# Substitutions in a nanobody against a cyanobacterial ubiquitin-like domain

The target was a ubiquitin-like domain-containing protein from Cyanophyceae.

Target sequence: METIKVTVRTVDGNFKKTTDVPGDMLIEDFQEQAQELANLSSVPCHLLLSLDKTTKILQGNDTFQGAGIQPGSLLTLTPNAEGGY

Starting nanobody, numbered sequentially along the chain: EVQLVESGGGLVQPGGSLRLSCAASGFTVSFQSMSWVRQAPGKGLEWIGRITLLEILAYNPSLKSLVTISRDNSKNTLYLQMNSLRAEDTATYYCARAYQQSKKNPGNLSLLDYWGQGTTVTVSS

This is the structural model for those sequences.
């Protein structure tokens, strides 16, 4: 079984976790679990992949492998709008 | 070859505690959603609880005060801690692996693709 080591964190730094993820796992399944661990279950979020010069918003219907997530990638949970509607 | 082997069952007094183990081989338990399920004599299957890849726990509400699921990834082993046991907790206890890594639909037993052989717990004075 192929896995991809990733680190997921929140912007404020209160949550950070490094884990191995199967390449066939859906982004939405991982994001929902990560949001629960970060106490963000009811908060609409994006899951962002850090790249060299930019950031990619991951799509929930992709898999980790399908989204091109590489070993050592940093993923960031970002609330859609702080304090906003 | 995927295998799940439960152990730790036996006779326990009412009010007692017991920890069941589920040793997995042929796959890594931390990469899958894993469930515990039980079957009392003459009864249907009853879902107990589930732990996901990121350790998101869900429990059958009628059992949540009784049970705790954990795992030890270094031993590739899933655990079920049971406390304050009663006669109605007498059952064969199974661990099972899910198709999917989703945290949704935790009690849907049709999503479980590999099952252990079960370990029997008898709660009796």
């Amino acid at each position: 079984m192929e896995t991809i080591k990733v680190t997921v964190r929140t912007v404020d730094g209160n949550f950070k976790k490094t884990t191995d993820v199967p390449g066939d796992m859906l982004i939405e399944d991982f994001q929902e679990q990560a949001q629960e661990l970060a106490n963000l279950s009811s908060v609409p979020c994006h899951l962002l992949l850090s790249l060299d010069k930019t950031t990619k918003i991951l799509q929930g219907n992709d898999t980790f492998q399908g989204a091109g997530i590489q070993p050592g990638s940093l993923l960031t949970l970002t609330p859609n709008a702080e304090g906003g509607y | 070859e995927v295998q799940l082997v439960e152990s730790g069952g036996g006779l326990v007094q009412p009010g007692g505690s017991l920890r069941l183990s589920c040793a997995a081989s042929g796959f890594t338990v931390s990469f899958q959603s894993m469930s515990w399920v039980r079957q009392a004599p003459g009864k249907g299957l009853e879902w107990i609880g589930r732990i996901t890849l990121l350790e998101i726990l869900a429990y059958n509400p009628s059992l949540k005060s009784l049970v705790t699921i954990s795992r030890d990834n270094s031993k590739n082993t899933l655990y079920l801690q049971m406390n304050s046991l009663r006669a109605e907790d007498t059952a064969t206890y199974y661990c099972a692996r899910a198709y999917q890594q989703s945290k949704k639909n935790p009690g849907n037993l049709s999503l479980l693709d590999y099952w252990g052989q079960g370990t029997t717990v008898t709660v009796s004075s």

All structures and outcomes described here were computed from predictions of the binding interface, not measured.

Trial 1. Changing glutamine 100 to arginine in the binder's CDR3 improved the modelled interface. Gln100 had made no consistent contact, whereas Arg100 lay against the target's Leu26 and Asp29 and formed salt bridges with its Glu28 and Asp29. A long, positive side chain probably suited this acidic stretch of helix. The binder's Ser102 also gained a hydrogen bond to target Glu32, and the variant became the parent sequence.

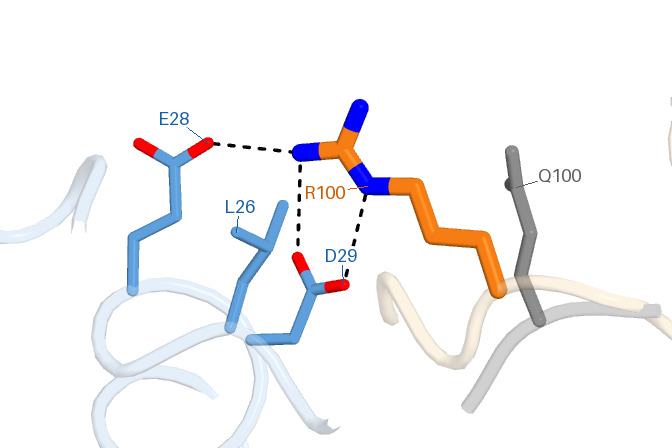
Glutamine 100 to arginine, with the old side chain in gray, the new one in orange and target Leu26, Glu28 and Asp29 in blue. Here and below, any dashes link polar atoms that lie close in one sampled model; a bond that most other predictions lack is treated as absent in the text.

Trial 2. With isoleucine 56 to valine in CDR2, the modelled interface deteriorated. Val56 met the same target residues as Ile56, namely Gln33, Glu36 and Leu37, but the binder's Leu53 lost touch with target Val21 and Met25. Valine is one carbon smaller, so the loop may have settled differently against the helix. Ile56 stayed.

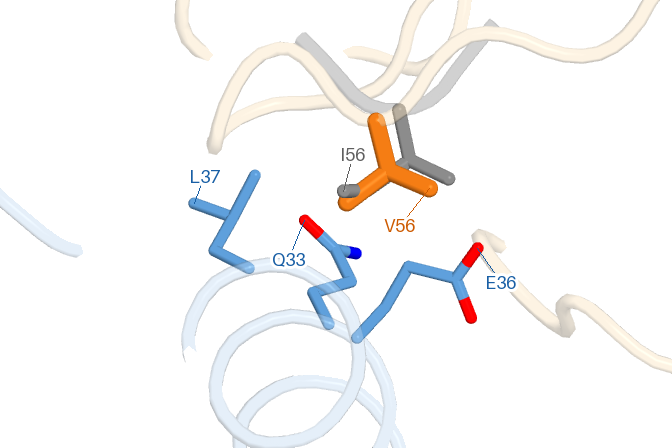
Isoleucine 56 to valine, beside target Gln33, Glu36 and Leu37.

Trial 3. The substitution of glutamine 32 to valine in CDR1 made the modelled interface deteriorate. The binder's Gln32 had only grazed target Met1, and valine made no lasting contact. Elsewhere, binder Leu53 came away from target Val21 and Met25, and binder Arg100 from target Leu26. The short, branched side chain may have disturbed neighbouring loops, and it was not kept.

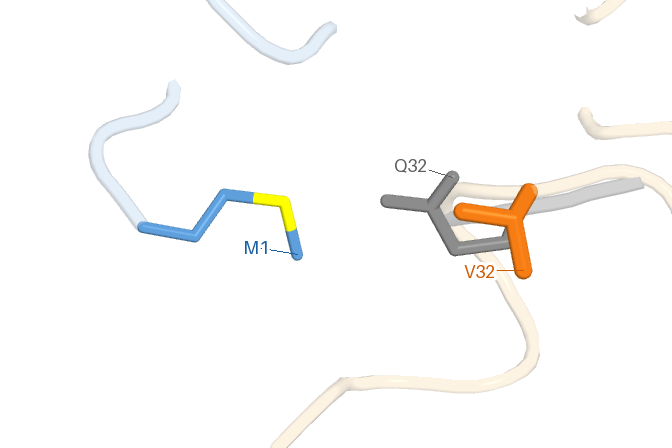
Glutamine 32 to valine, near target Met1.

Trial 4. Glutamine 101 to tyrosine, in CDR3, caused a large deterioration of the modelled interface. Gln101 had rested on target Met25 and made a backbone hydrogen bond to Gln33. Tyrosine gave these up to lie along target Asp29, Glu32 and Gln33, with hydrogen bonds to Asp29 and Glu36. Meanwhile, the binder's Ser102 and Lys103 lost contacts with target Glu32. The ring probably displaced interactions worth more than its own, and the parent sequence was retained.

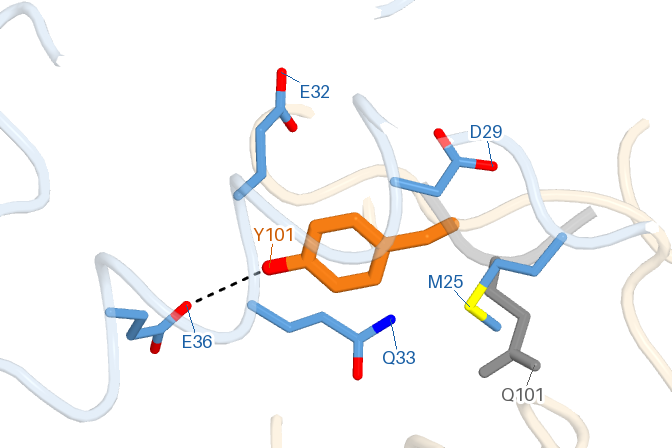
Glutamine 101 to tyrosine, with target Met25, Asp29, Glu32, Gln33 and Glu36.

Trial 5. After the change of arginine 100 to phenylalanine, the modelled interface deteriorated sharply. The variant could not be placed reliably on the target, so its contacts were unknown. An uncharged ring cannot replace the salt bridges to target Glu28 and Asp29, which was a likely cause. Arg100 remained.

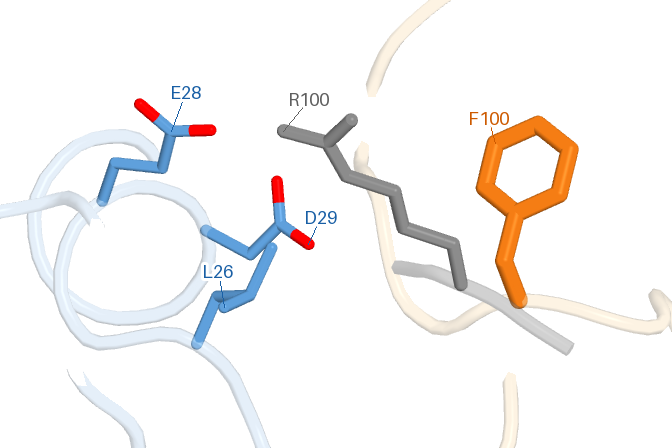
Arginine 100 to phenylalanine, with target Leu26, Glu28 and Asp29.

Trial 6. Changing the binder's glutamine 32 to methionine left the modelled interface essentially unchanged. Methionine settled against target Met1, which glutamine had only brushed, while binder Arg100 lost its contact with target Leu26. Gain and loss may have cancelled. This position seemed to accept a long, flexible side chain more readily than valine, but the parent sequence kept glutamine.

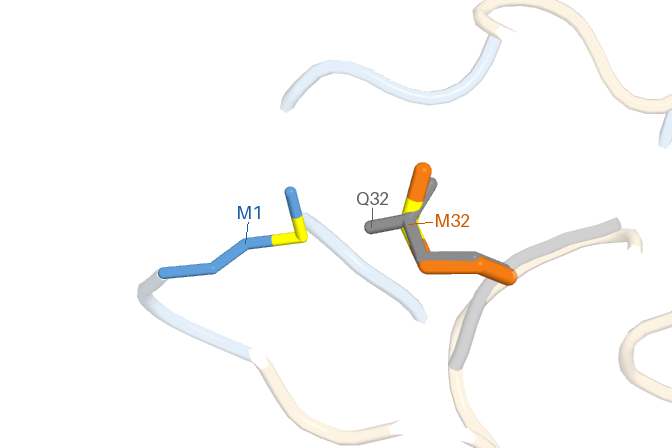
Glutamine 32 to methionine, near target Met1.

Trial 7. Three CDR3 substitutions came together: glutamine 101 to aspartate, lysine 103 to isoleucine and asparagine 105 to arginine. The modelled interface improved. Asp101 kept the contacts with target Met25 and Gln33 and added a hydrogen bond to the latter. Ile103 gave up lysine's salt bridge to target Glu36 and lay against Glu32 and Gln33, while position 105 had no stable contact before or after. This trial alone could not apportion the credit, and all three entered the parent sequence.

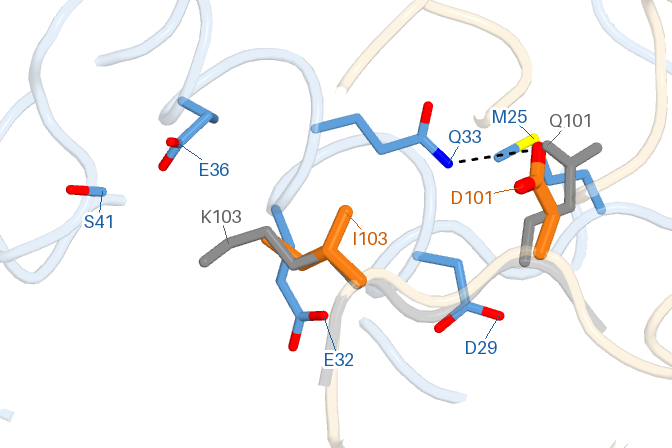
Glutamine 101 to aspartate and lysine 103 to isoleucine, with target residues including Met25, Glu32, Gln33 and Glu36.

Trial 8. Leucine 53 to isoleucine, in CDR2, led the modelled interface to deteriorate. Ile53 still touched target Pro22 and also reached Met25, but lacked leucine's backbone hydrogen bond to Gln33. Its neighbour Leu54 lost contact with target Lys17 and Ala34. Branching closer to the backbone may have shifted the loop even though the size was the same. Leu53 was retained.

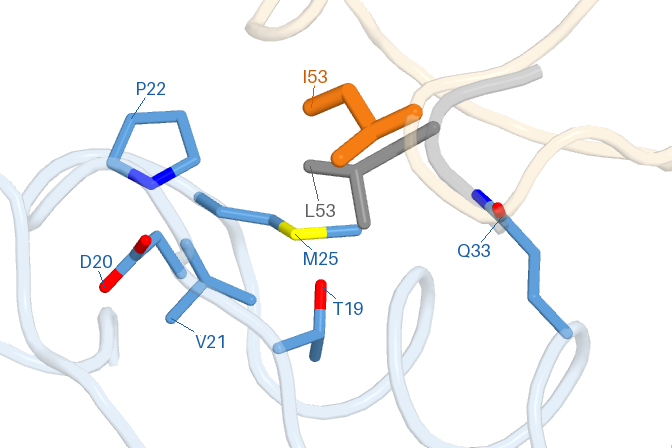
Leucine 53 to isoleucine, with target residues including Pro22, Met25 and Gln33.

Trial 9. The substitution of leucine 54 to arginine in CDR2 made the modelled interface deteriorate severely. Leu54 had nestled among target Lys17, Thr19, Phe30, Gln33, Ala34 and Leu37, between a strand and the helix, with a backbone hydrogen bond to Gln33. No dependable arrangement emerged for the variant, which was dropped. A long, charged side chain probably fitted poorly into this largely nonpolar site.

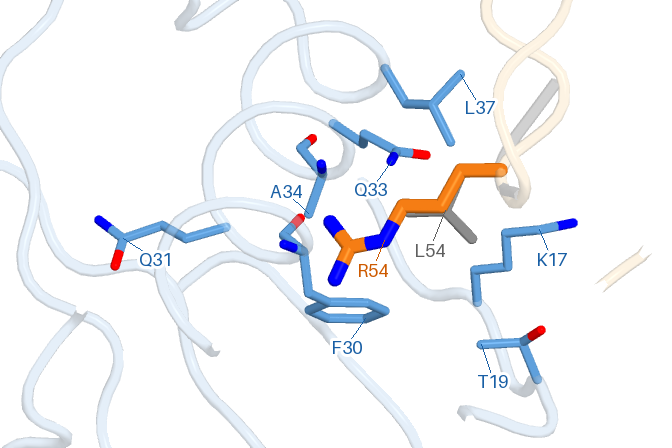
Leucine 54 to arginine, laid onto the parent's pose, with target residues including Lys17, Phe30, Ala34 and Leu37.

Trial 10. With leucine 54 to lysine, the modelled interface again deteriorated greatly, and the binder's position on the target became uncertain. Lysine is slimmer than arginine, but it would still bring a charge to where leucine had covered target Phe30, Ala34 and Leu37. The cost of taking that charge out of water was a plausible cause. Leucine stayed.

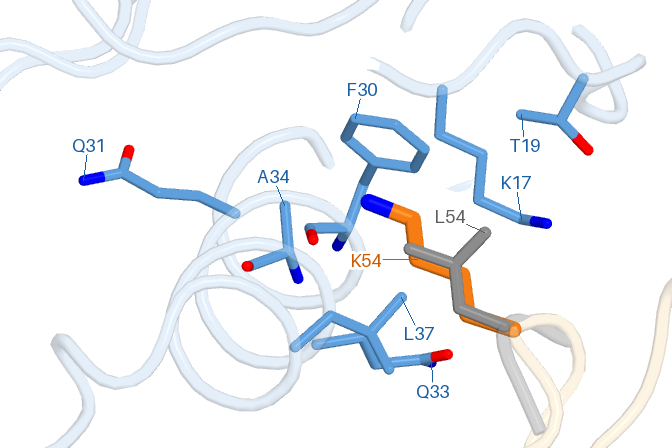
Leucine 54 to lysine, laid onto the parent's pose, with target residues including Lys17, Thr19, Phe30 and Leu37.

Trial 11. Threonine 52 to asparagine in CDR2 was combined with serine 102 to arginine and isoleucine 103 to leucine in CDR3. The modelled interface deteriorated markedly. In the parent sequence, Thr52 had hydrogen-bonded to target Gln33, Ser102 had skimmed target Asp29 and Glu32, and Ile103 had rested on target Glu32 and Gln33. The new complex was too uncertain for its contacts to explain the result. No single substitution could be blamed, and none was kept.

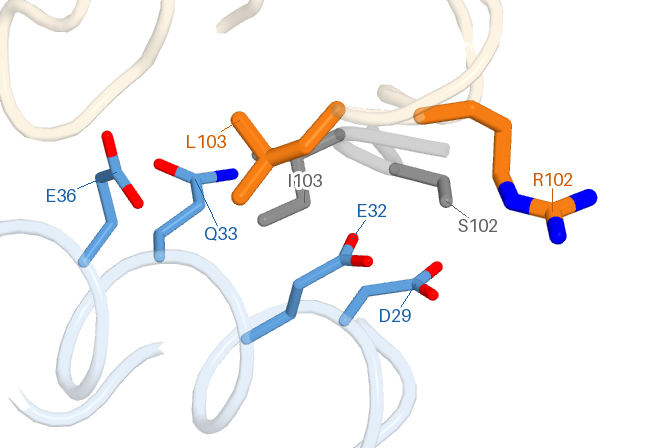
Isoleucine 103 to leucine and serine 102 to arginine, with target Asp29, Glu32, Gln33 and Glu36.

Trial 12. This trial joined phenylalanine 31 to tryptophan in CDR1 with serine 102 to phenylalanine and lysine 104 to valine in CDR3, and the modelled interface deteriorated. Trp31 kept phenylalanine's contacts with target Met1, Thr3 and Pro22 but lost Asp20, and Phe102 hardly met the helix. Val104 lost lysine's packing and salt bridge with target Glu32. The missing charge pair may have mattered, although its effect was not isolated. The parent sequence stood.

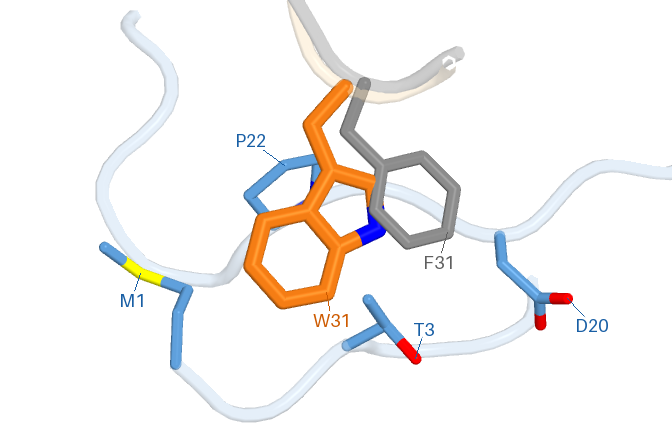
Phenylalanine 31 to tryptophan, with target Met1, Thr3, Asp20 and Pro22.

Trial 13. Leucine 54 to histidine brought a steep deterioration of the modelled interface. The variant had no trustworthy placement and was set aside. Histidine is mostly uncharged at neutral pH, so charge alone seemed unlikely to explain the results at this position. More probably, the site around target Phe30, Ala34 and Leu37 favored leucine's shape and nonpolar surface over polar groups generally.

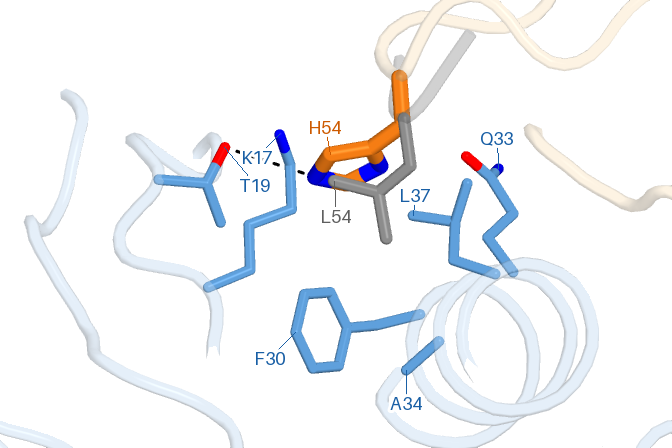
Leucine 54 to histidine, with target Lys17, Thr19, Phe30, Gln33, Ala34 and Leu37.

Trial 14. Aspartate 101 to glutamine restored the starting residue, and the modelled interface improved. Gln101 kept the contacts with target Met25 and Gln33 and added a backbone hydrogen bond to Asp29, while binder Leu53 gained target Val21, Met25 and Phe30. Removing a negative charge beside an acidic helix plausibly helped, and this became the parent sequence. The gain in trial 7 therefore appeared to come from Ile103, Arg105 or both.

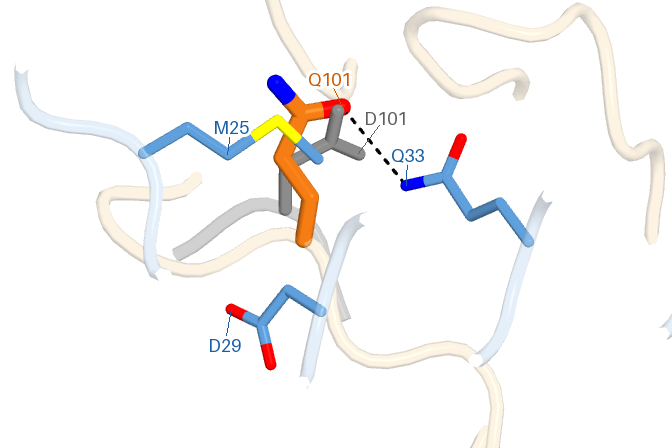
Aspartate 101 to glutamine, with target Met25, Asp29 and Gln33.

Trial 15. Following leucine 53 to tyrosine, the modelled interface deteriorated heavily. Tyrosine retained leucine's contacts with target Val21, Pro22, Met25 and Phe30 and added hydrogen bonds to Thr19 and the backbone of Asp20. However, binder Leu54 lost target Thr19 and Ala34, and binder Ile56 lost target Leu37. The larger ring may have prised its neighbours away, and it was not carried forward.

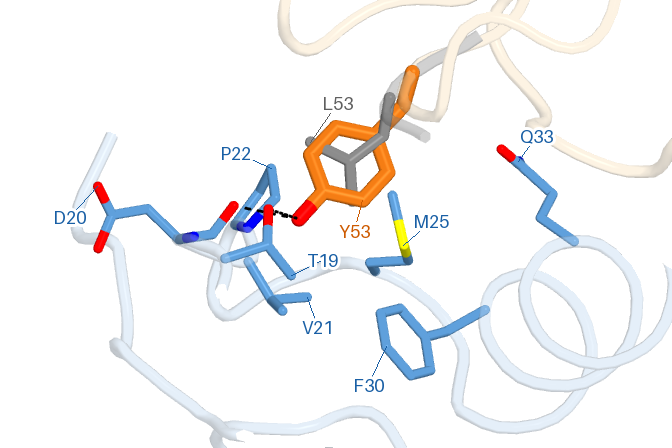
Leucine 53 to tyrosine, with target residues including Thr19, Asp20, Val21, Pro22 and Phe30.

Trial 16. Leucine 53 to glutamine also produced a large deterioration of the modelled interface. Gln53 hydrogen-bonded to the backbone of target Asp20 but gave up leucine's packing against Val21, Pro22, Met25 and Phe30. Binder Leu54 lost target Ala34, as it had with isoleucine and tyrosine at position 53. A polar contact was apparently poor compensation for a close nonpolar fit, and Leu53 stayed.

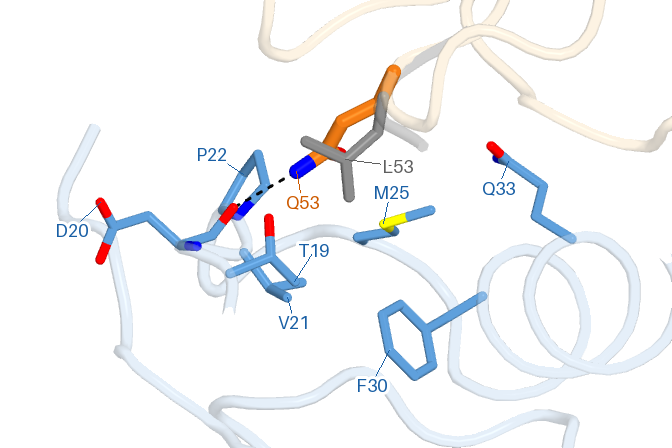
Leucine 53 to glutamine, with target residues including Asp20, Val21, Pro22, Met25 and Phe30.

Trial 17. When phenylalanine 31 to methionine, threonine 52 to serine and leucine 54 to glutamine were made together, the modelled interface deteriorated drastically. The binder could not be positioned with confidence, so it was unclear what became of Phe31's contacts with target Thr3, Asp20 and Pro22, or Thr52's hydrogen bond to target Gln33. Earlier trials made the loss of Leu54 a plausible contributor, but the three effects could not be separated. None was adopted.

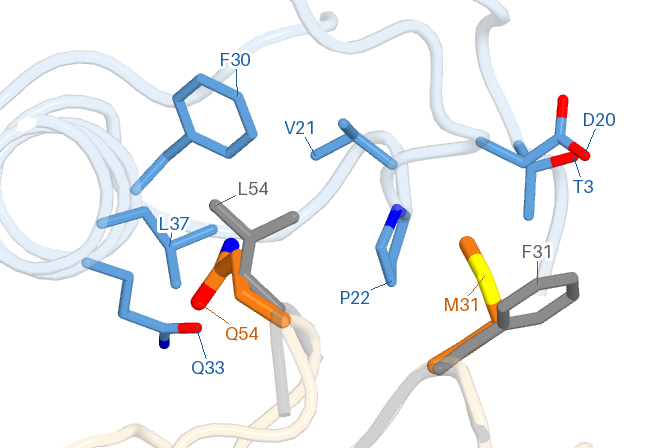
Leucine 54 to glutamine and phenylalanine 31 to methionine, laid onto the parent's pose, with target residues including Thr3, Pro22, Phe30 and Leu37.

The best design in the series came from trial 14. It carried glutamine 100 to arginine, lysine 103 to isoleucine and asparagine 105 to arginine, and its modelled interface was confidently predicted and greatly improved over the start.

Final sequence: EVQLVESGGGLVQPGGSLRLSCAASGFTVSFQSMSWVRQAPGKGLEWIGRITLLEILAYNPSLKSLVTISRDNSKNTLYLQMNSLRAEDTATYYCARAYRQSIKRPGNLSLLDYWGQGTTVTVSS

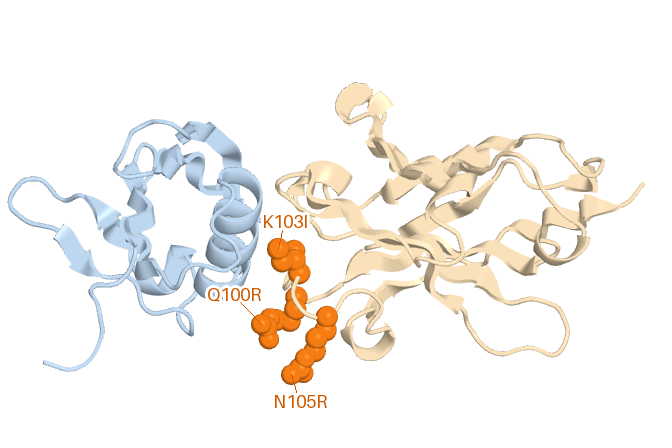
The final complex, with the target in pale blue, the binder in pale orange and the side chains that differ from the start as orange spheres.

Against this target, the predictions favored closely fitting aliphatic side chains in CDR2. Binder Leu54 sat between strand and helix near target Phe30, Ala34 and Leu37, while Leu53 covered target Val21, Pro22, Met25 and Phe30. Every replacement tried at either leucine fared worse, and Ile56 was preferred to the smaller valine. Binder Phe31 lay on target Thr3, Asp20 and Pro22, and Thr52 hydrogen-bonded to target Gln33, though neither was changed alone.

In CDR3, the predictions favored positive or neutral residues along the acidic helix. Binder Arg100 paired with target Glu28 and Asp29, and Lys104 with target Glu32. Gln101 supplied hydrogen bonds to target Asp29 and Gln33 and was preferred to aspartate or tyrosine. Ile103 lay along target Glu32, Gln33 and Glu36, although its contribution was never separated from that of Arg105.

The predictions argued against charged or polar residues at binder positions 53 and 54, tyrosine at 53 or 101, valine at 32, and exchanging the charge at 100 for an aromatic ring. New hydrogen bonds did not rescue variants that disturbed the packing around them.